Mutations in an antibody Fv designed against a DUF2783 protein

The target was a DUF2783 domain-containing protein from Hyphomicrobiales.

Target sequence: MQTTIRNPVSPDQLTLLQQVFDETCAQHQIDKASPDGEALAIILVHSLQKGLGDREKLEALAQILAENR

Starting Fv, numbered sequentially along each of its VH and VL chains: VH: EVQLVQSGAEVKKPGESLKISCKGSGYSSNILWIGWVRQMPGKGLEWMGIINPLVAFTRYSPSFQGQVTISADKSITTAYLQWSSLKASDTAMYYCARIRRGGLTGKPDLWGQGTLVTVSS VL: DIVMTQTPLSSPVTLGQPASISCRSSQSLLYSDGKNYLSWLQQRPGQPPRLLIYEASNRFSGVPDRFSGSGAGTDFTLKISRVEAEDVGVYYCMQGYSAPPTFGGGTKVEIK

The two are predicted to dock like this:
Amino acid sequence: MQTTIRNPVSPDQLTLLQQVFDETCAQHQIDKASPDGEALAIILVHSLQKGLGDREKLEALAQILAENR
Amino acid sequence: EVQLVQSGAEVKKPGESLKISCKGSGYSSNILWIGWVRQMPGKGLEWMGIINPLVAFTRYSPSFQGQVTISADKSITTAYLQWSSLKASDTAMYYCARIRRGGLTGKPDLWGQGTLVTVSS
Amino acid sequence: DIVMTQTPLSSPVTLGQPASISCRSSQSLLYSDGKNYLSWLQQRPGQPPRLLIYEASNRFSGVPDRFSGSGAGTDFTLKISRVEAEDVGVYYCMQGYSAPPTFGGGTKVEIK
Repeated sequence: MQTTIRNPVSPDQLTLLQQVFDETCAQHQIDKASPDGEALAIILVHSLQKGLGDREKLEALAQILAENR
Repeated sequence: EVQLVQSGAEVKKPGESLKISCKGSGYSSNILWIGWVRQMPGKGLEWMGIINPLVAFTRYSPSFQGQVTISADKSITTAYLQWSSLKASDTAMYYCARIRRGGLTGKPDLWGQGTLVTVSS
Repeated sequence: DIVMTQTPLSSPVTLGQPASISCRSSQSLLYSDGKNYLSWLQQRPGQPPRLLIYEASNRFSGVPDRFSGSGAGTDFTLKISRVEAEDVGVYYCMQGYSAPPTFGGGTKVEIK
């Protein structure tokens, strides 16, 4: 069984995540309600929880995910 | 032009370890979701779990959680399915599949050729 | 996990006659984008599965037009308008609504 312990995300981290998600979806015309939008969000949250929390790294990851959807 | 090529058939004894592979070939290095499927002899398909190799995100079907390990290499071109201690009931054909659209669409549009694993005394 | 139930278990069919396979899910597969995330797969004897239908009704590239999918929510159907010898095999429905996906039990189509 994989147990994921989710630490609280700081207000700044939540804001960053939302900004990167919104900007990426807008840039790539991804409907946030679509499976592609949900998959992007899931992976960005996963990456943030693993410590990839700086904007530049999250943006680069989001771009790769969106381009290869 | 993209293919999923699986490692060859295996004949093992109970208690032995095993790691089988599924390698993407062709130009696309960013195959983002790979799933593993078991088919026991004469039986249907069973989804074992999925991996996004880029970030090593895994999700297992409940009946396979803790029974196998799904992983990928650092180059993100190869996914693996691994047992630490095989049982006779692990005798089956194992397929990998690429799932498009984030693994949520049920669009497994590319399948490996299968790896037959036989576990017997 | 979403349970997928297929009927019939076996469908012997005369060449040139239609076949119909039913799939029911334990919860709705209608996603917030308005689409039903249900796929149909074909597995010919000795071969890996291949995708036939995605999003309930869309034929995948290279799939003959004698295959059609329909349905919504929890109730889905695959139809083969005129069965050919190459259509022998086992057909599976698969939900893509919630990861990881789950399969129906399969329906064997055979020529009688």

All structures and binding effects described here were computed rather than measured.

Round 1. According to the prediction, the VH L32W/V55T variant bound far worse than the starting design, which remained the reference. VH L32 had rested against target L65 and N68, while VH V55 had contacted target I43, H46 and L61, with a backbone hydrogen bond to H46. The variant could not be placed reliably on the target. Added bulk at VH 32 or a hydroxyl in the largely nonpolar surroundings of VH 55 may have been responsible, but the two were not separated.

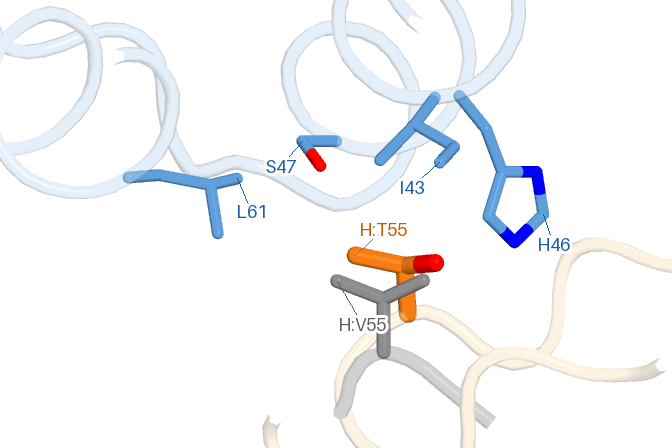
VH V55T with target I43, H46, S47 and L61, showing the old side chain in gray, the new one in orange and target residues in blue. Throughout, dashed lines are the polar contacts of just the one model drawn; the text follows the consensus of the predictions, so the two can differ.

Round 2. Here VH N52F/VL S32V was examined, and predicted binding was diminished. VH N52, in CDR-H2, had only grazed target I43 and L65, and VL S32 had hydrogen-bonded to the backbone of target A33. No dependable model of the new contacts emerged. Valine lacks the serine hydroxyl, which offered one explanation, although the effect of the phenylalanine alone was unknown.

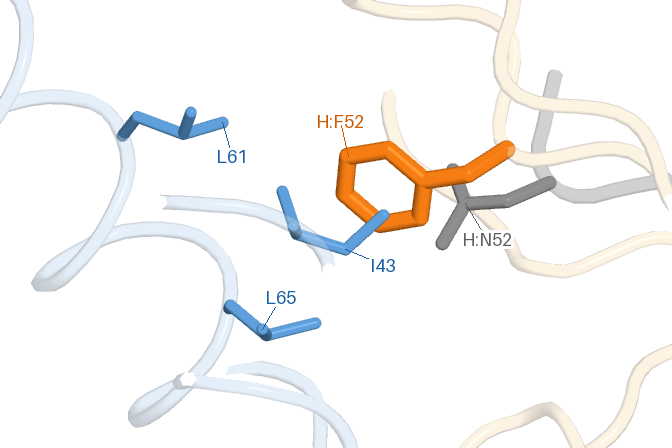
VH N52F with target I43, L61 and L65.

Round 3. For VH W33L, the computed verdict was a severely impaired binder. The CDR-H1 tryptophan had lain against the helical target residue I43, and with leucine the binding geometry became uncertain. Since both residues are hydrophobic, the position probably depended on the size and flat shape of the indole ring.

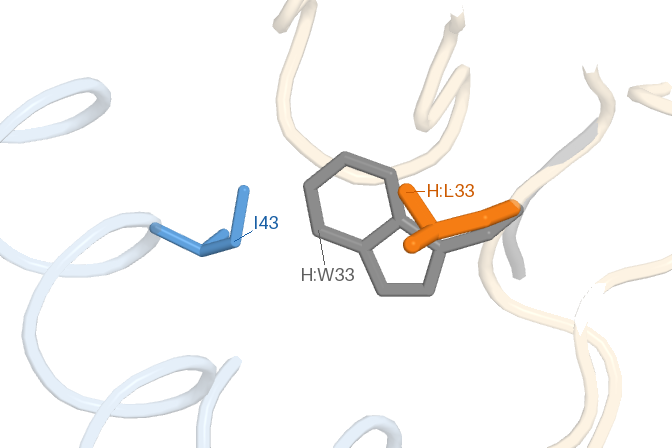
VH W33L with target I43, the variant superimposed on the earlier design's pose.

Round 4. The finding for VH F57S/VL D33G was that modelled binding deteriorated sharply. VH F57 had covered target I42, I43 and H46, and VL D33 had touched target S34. The variant had no well-defined position on the target. A small polar serine would be expected to leave the helical patch uncovered, though a more flexible CDR-L1 could also have contributed.

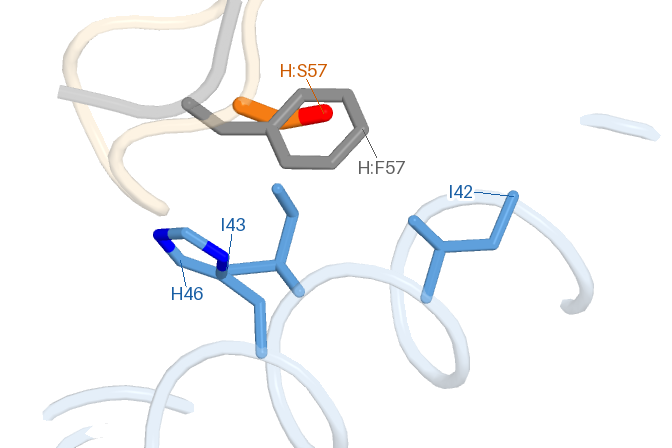
VH F57S with target I42, I43 and H46, the variant superimposed on the earlier design's pose.

Round 5. The VH V55Y variant was predicted to bind far worse than the reference. The compact valine had fitted against target I43, H46 and L61 while its backbone bonded to H46, and tyrosine gave no trustworthy complex. With the main chain so near the target helix, there was probably too little room for an aromatic ring.

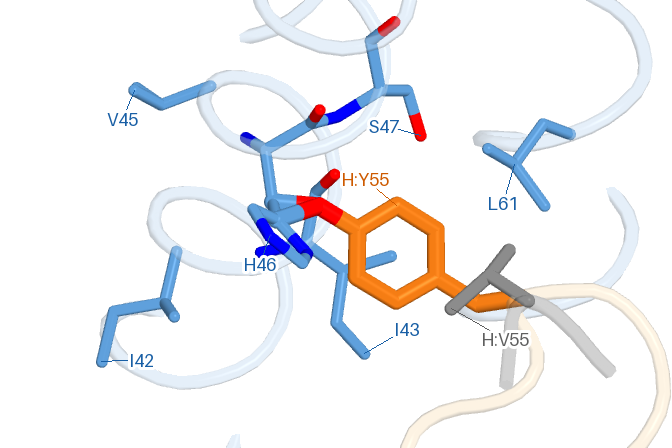
VH V55Y with target I42, I43, V45, H46, S47 and L61.

Round 6. This round examined VH R101M, which greatly diminished predicted binding. The CDR-H3 arginine had made only marginal contact with target D36, and the contacts of methionine could not be established. Loss of positive charge near the aspartate may have mattered, but so light a contact did not explain the size of the effect.

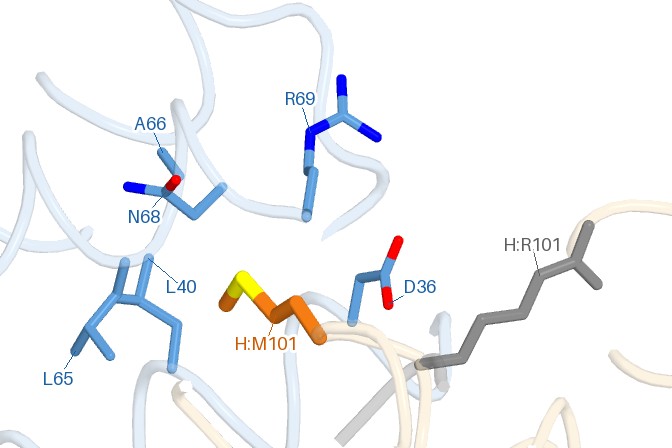
VH R101M with target D36, L40, L65, A66, N68 and R69.

Round 7. The verdict on VH V55Y/VL S32W was a greatly impaired binder in the prediction. The mutations replaced the valine seated against target I43, H46 and L61 and the serine bonded to the backbone of target A33, and no reliable arrangement resulted. VH V55Y had been very unfavorable alone, so the result showed only that VL S32W did not rescue it.

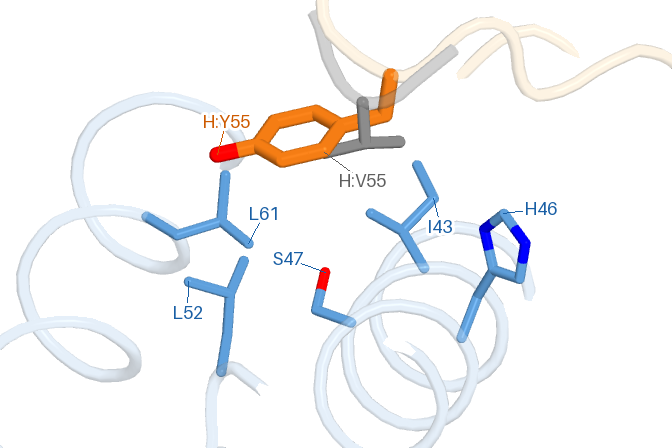
VH V55Y with target I43, H46, S47, L52 and L61.

Round 8. The finding for VH N52Y was that predicted binding improved greatly, and the variant became the reference. Where asparagine had scarcely reached target I43 and L65, tyrosine packed against both, probably filling a gap over these hydrophobic side chains. CDR-H1 contacts also shifted: VH I31 gained target I64, while VH L32 lost target L65 and N68. The similar ring of phenylalanine had fared worse in round 2, suggesting that either the accompanying VL S32V had masked a benefit or the tyrosine hydroxyl mattered.

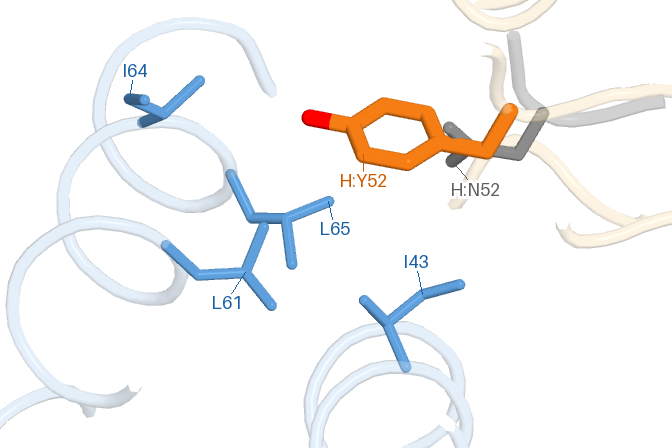
VH N52Y with target I43, L61, I64 and L65.

Round 9. According to the prediction, VH Y52W/R100G bound far worse than the new reference. VH Y52 had bridged target I43 and L65, and VH R100 had hydrogen-bonded to the backbone of target R69. The variant's placement was uncertain. Tryptophan may have been too large for the space, and glycine both removed a bonding side chain and could have loosened CDR-H3, so neither mutation could be singled out.

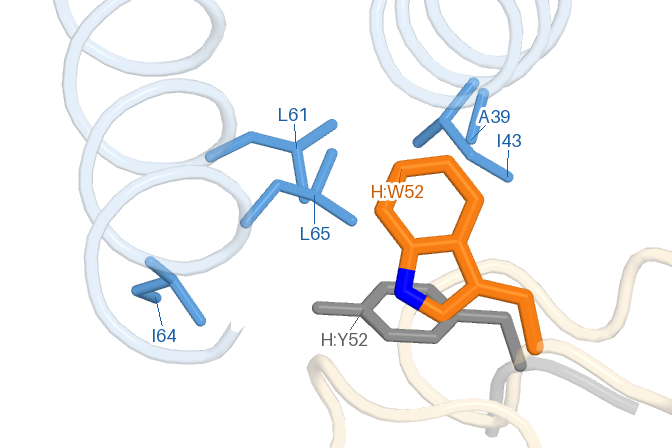
VH Y52W with target A39, I43, L61, I64 and L65, the variant superimposed on the earlier design's pose.

Round 10. Here VH R100T was examined, and computed binding was greatly diminished. Arginine had reached the backbone of R69, the target's C-terminal residue, whereas threonine yielded no convincing complex. The short, neutral side chain presumably could not preserve that hydrogen bond, an interpretation that also fitted the glycine in round 9.

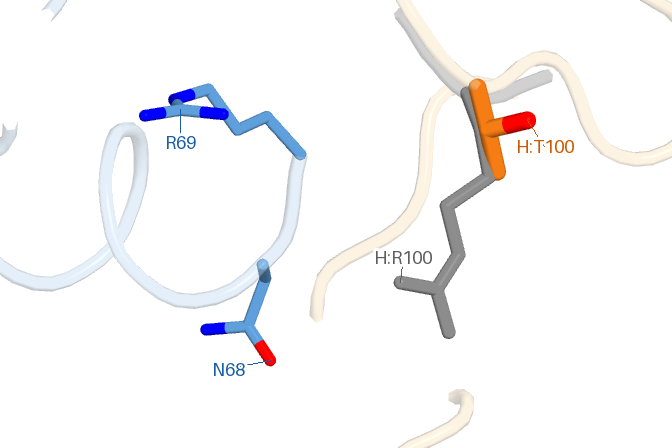
VH R100T with target N68 and R69.

Round 11. For VH I31L/G102A, the modelled verdict was an impaired binder. VH I31 had contacted target I64 and N68, but leucine kept no consistent contact, although VH L32 returned to target N68. Alanine at VH 102 retained the glycine's backbone hydrogen bond to target D36. The contacts pointed toward lost CDR-H1 packing, without excluding a cost from the added methyl group in CDR-H3.

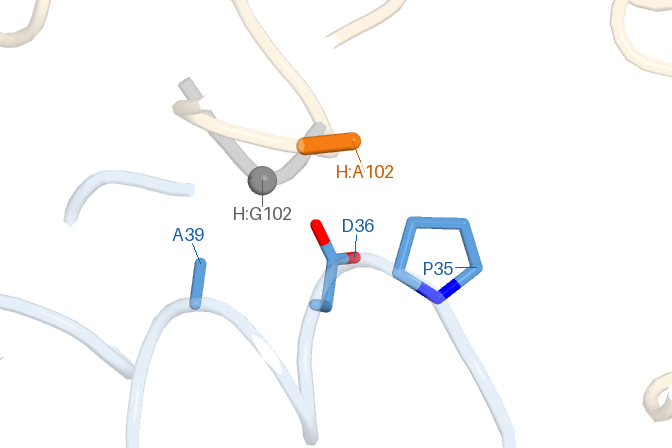
VH G102A with target P35, D36 and A39.

Round 12. With VH G102L, predicted binding deteriorated sharply. Glycine had brought its backbone within hydrogen-bonding distance of target D36, and the leucine variant could not be modelled on the target with confidence. A bulky side chain probably obstructed this close approach, which had still been possible with alanine.

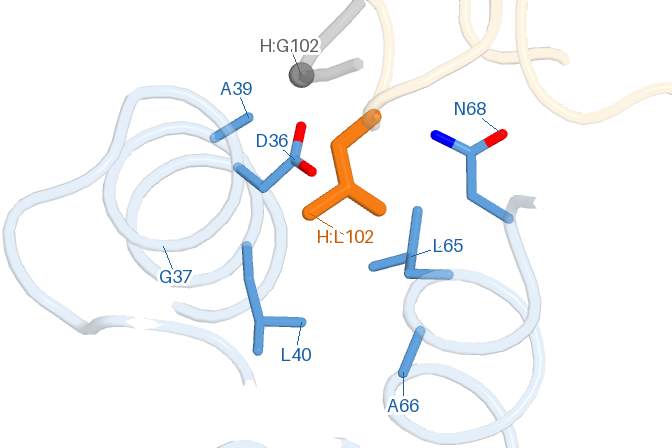
VH G102L with target D36, G37, A39, L40, L65, A66 and N68.

Round 13. The VH A56D variant was predicted to bind better than the reference and replaced it, retaining VH N52Y. Alanine had only brushed target H46, and aspartate lay in similarly light contact with target H46 and K50. Attraction between the carboxylate and the lysine was a plausible reason, but no salt bridge was seen, and the contacts alone did not account for the gain.

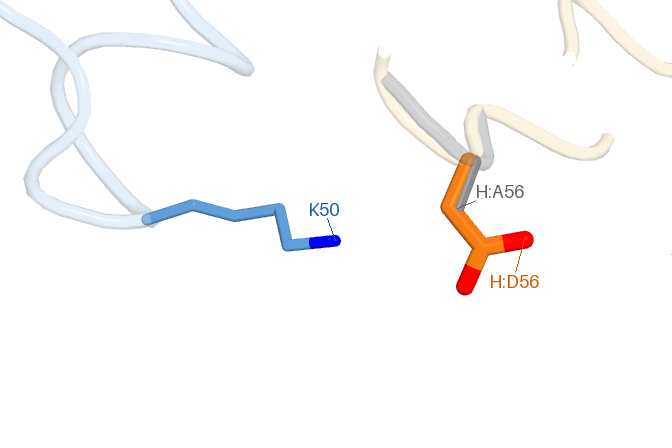
VH A56D with target K50.

Round 14. This round examined VH R101N/VL Y31R, which enhanced predicted binding, and both mutations joined the reference. VH R101 had only skimmed target D36 and R69, whereas asparagine hydrogen-bonded to the R69 backbone through both its main chain and its side chain. VL Y31 had contacted target S34 and P35 and hydrogen-bonded to target E38. Arginine there kept the P35 contact, formed a salt bridge with E38 and bonded to the backbone of target A33. Better polar pairing at either site could have explained the gain, which came despite VL D33 now lying near the like-charged target D31.

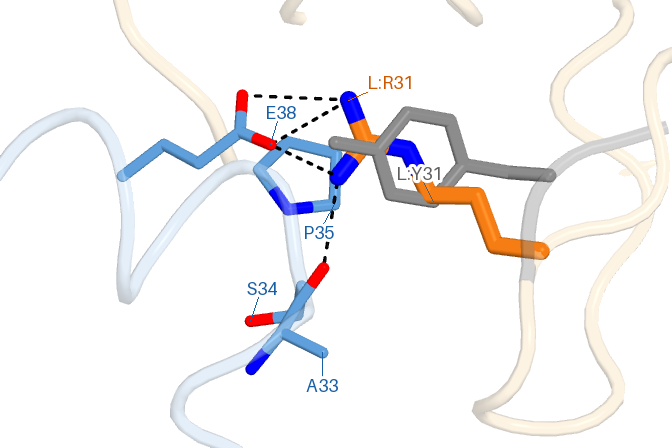
VL Y31R with target A33, S34, P35 and E38.

Round 15. The computed verdict on VH P53L/N101R was an impaired binder. Neither proline nor leucine at VH 53 engaged the target consistently. Arginine at VH 101 lay against target R69, replacing the asparagine's hydrogen bonds with a close pairing of positive charges. VH I31 also lost target I64, while VH L32 gained target N68. The result was consistent with a preference for asparagine at VH 101, although removing the proline could have reshaped CDR-H2.

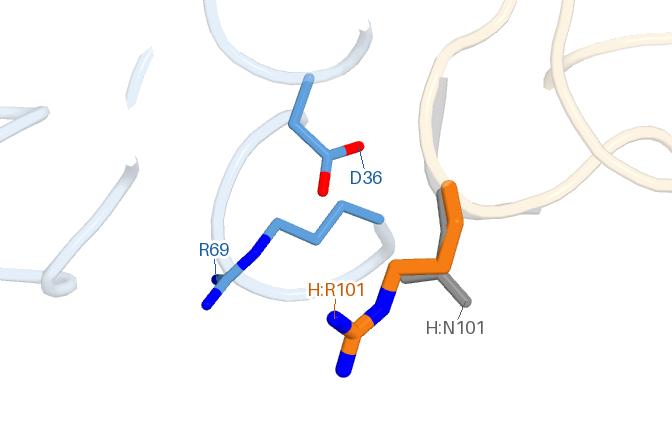
VH N101R with target D36 and R69.

Round 16. The finding for VH L104G was that modelled binding deteriorated. Leucine had rested on target I42, and glycine made no lasting contact. VH W33 also lost target L65, and VH R100 lost its packing and hydrogen bond with target R69. A new backbone hydrogen bond from VH G103 to target D36 and contact between VH L32 and target N68 did not compensate. The leucine probably helped position CDR-H3 as well as covering hydrophobic surface.

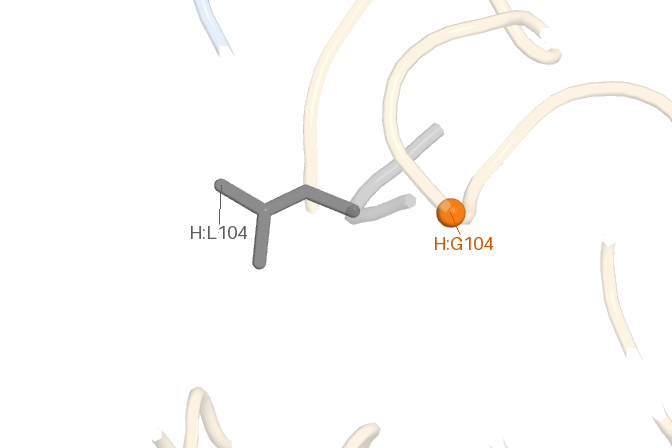
VH L104G, with the old binder superimposed on the new pose and no target residue near enough to be drawn.

The best design overall was the reference from round 14, carrying VH N52Y/A56D/R101N and VL Y31R. It was predicted to bind far better than the starting design, and its interface was modelled with confidence.

Final Fv: VH: EVQLVQSGAEVKKPGESLKISCKGSGYSSNILWIGWVRQMPGKGLEWMGIIYPLVDFTRYSPSFQGQVTISADKSITTAYLQWSSLKASDTAMYYCARIRNGGLTGKPDLWGQGTLVTVSS VL: DIVMTQTPLSSPVTLGQPASISCRSSQSLLRSDGKNYLSWLQQRPGQPPRLLIYEASNRFSGVPDRFSGSGAGTDFTLKISRVEAEDVGVYYCMQGYSAPPTFGGGTKVEIK

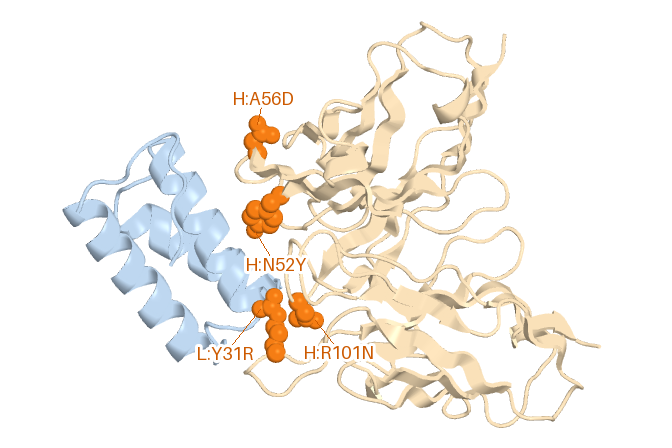
The final complex, with the target in pale blue, the binder in pale orange and the side chains that differ from the start as orange spheres.

Taken together, the predictions favored hydrophobic side chains of closely matched size over the target's helical surface at I42, I43, H46, L61, I64 and L65. Single mutations supported the aromatic rings of VH W33 and VH Y52 against target I43 and L65, a compact valine at VH 55, and a leucine at VH 104 against target I42. VH F57 and VH I31 extended this surface, although they were changed only alongside other residues. The contacts of VH L54 with target I64 and VL Y37 with target P35 went untested.

Around that core, the predictions favored a long hydrogen-bond donor, arginine, at VH 100 for the backbone of target R69, glycine at VH 102 beside target D36, and aspartate at VH 56 near target K50. Asparagine at VH 101, bonded to the backbone of target R69, and arginine at VL 31, paired with target E38, were favored together. The changes to avoid, on the same computed evidence, were bulky residues at VH 55 or VH 102, smaller ones at VH 33, VH 100 or VH 104, and methionine at VH 101.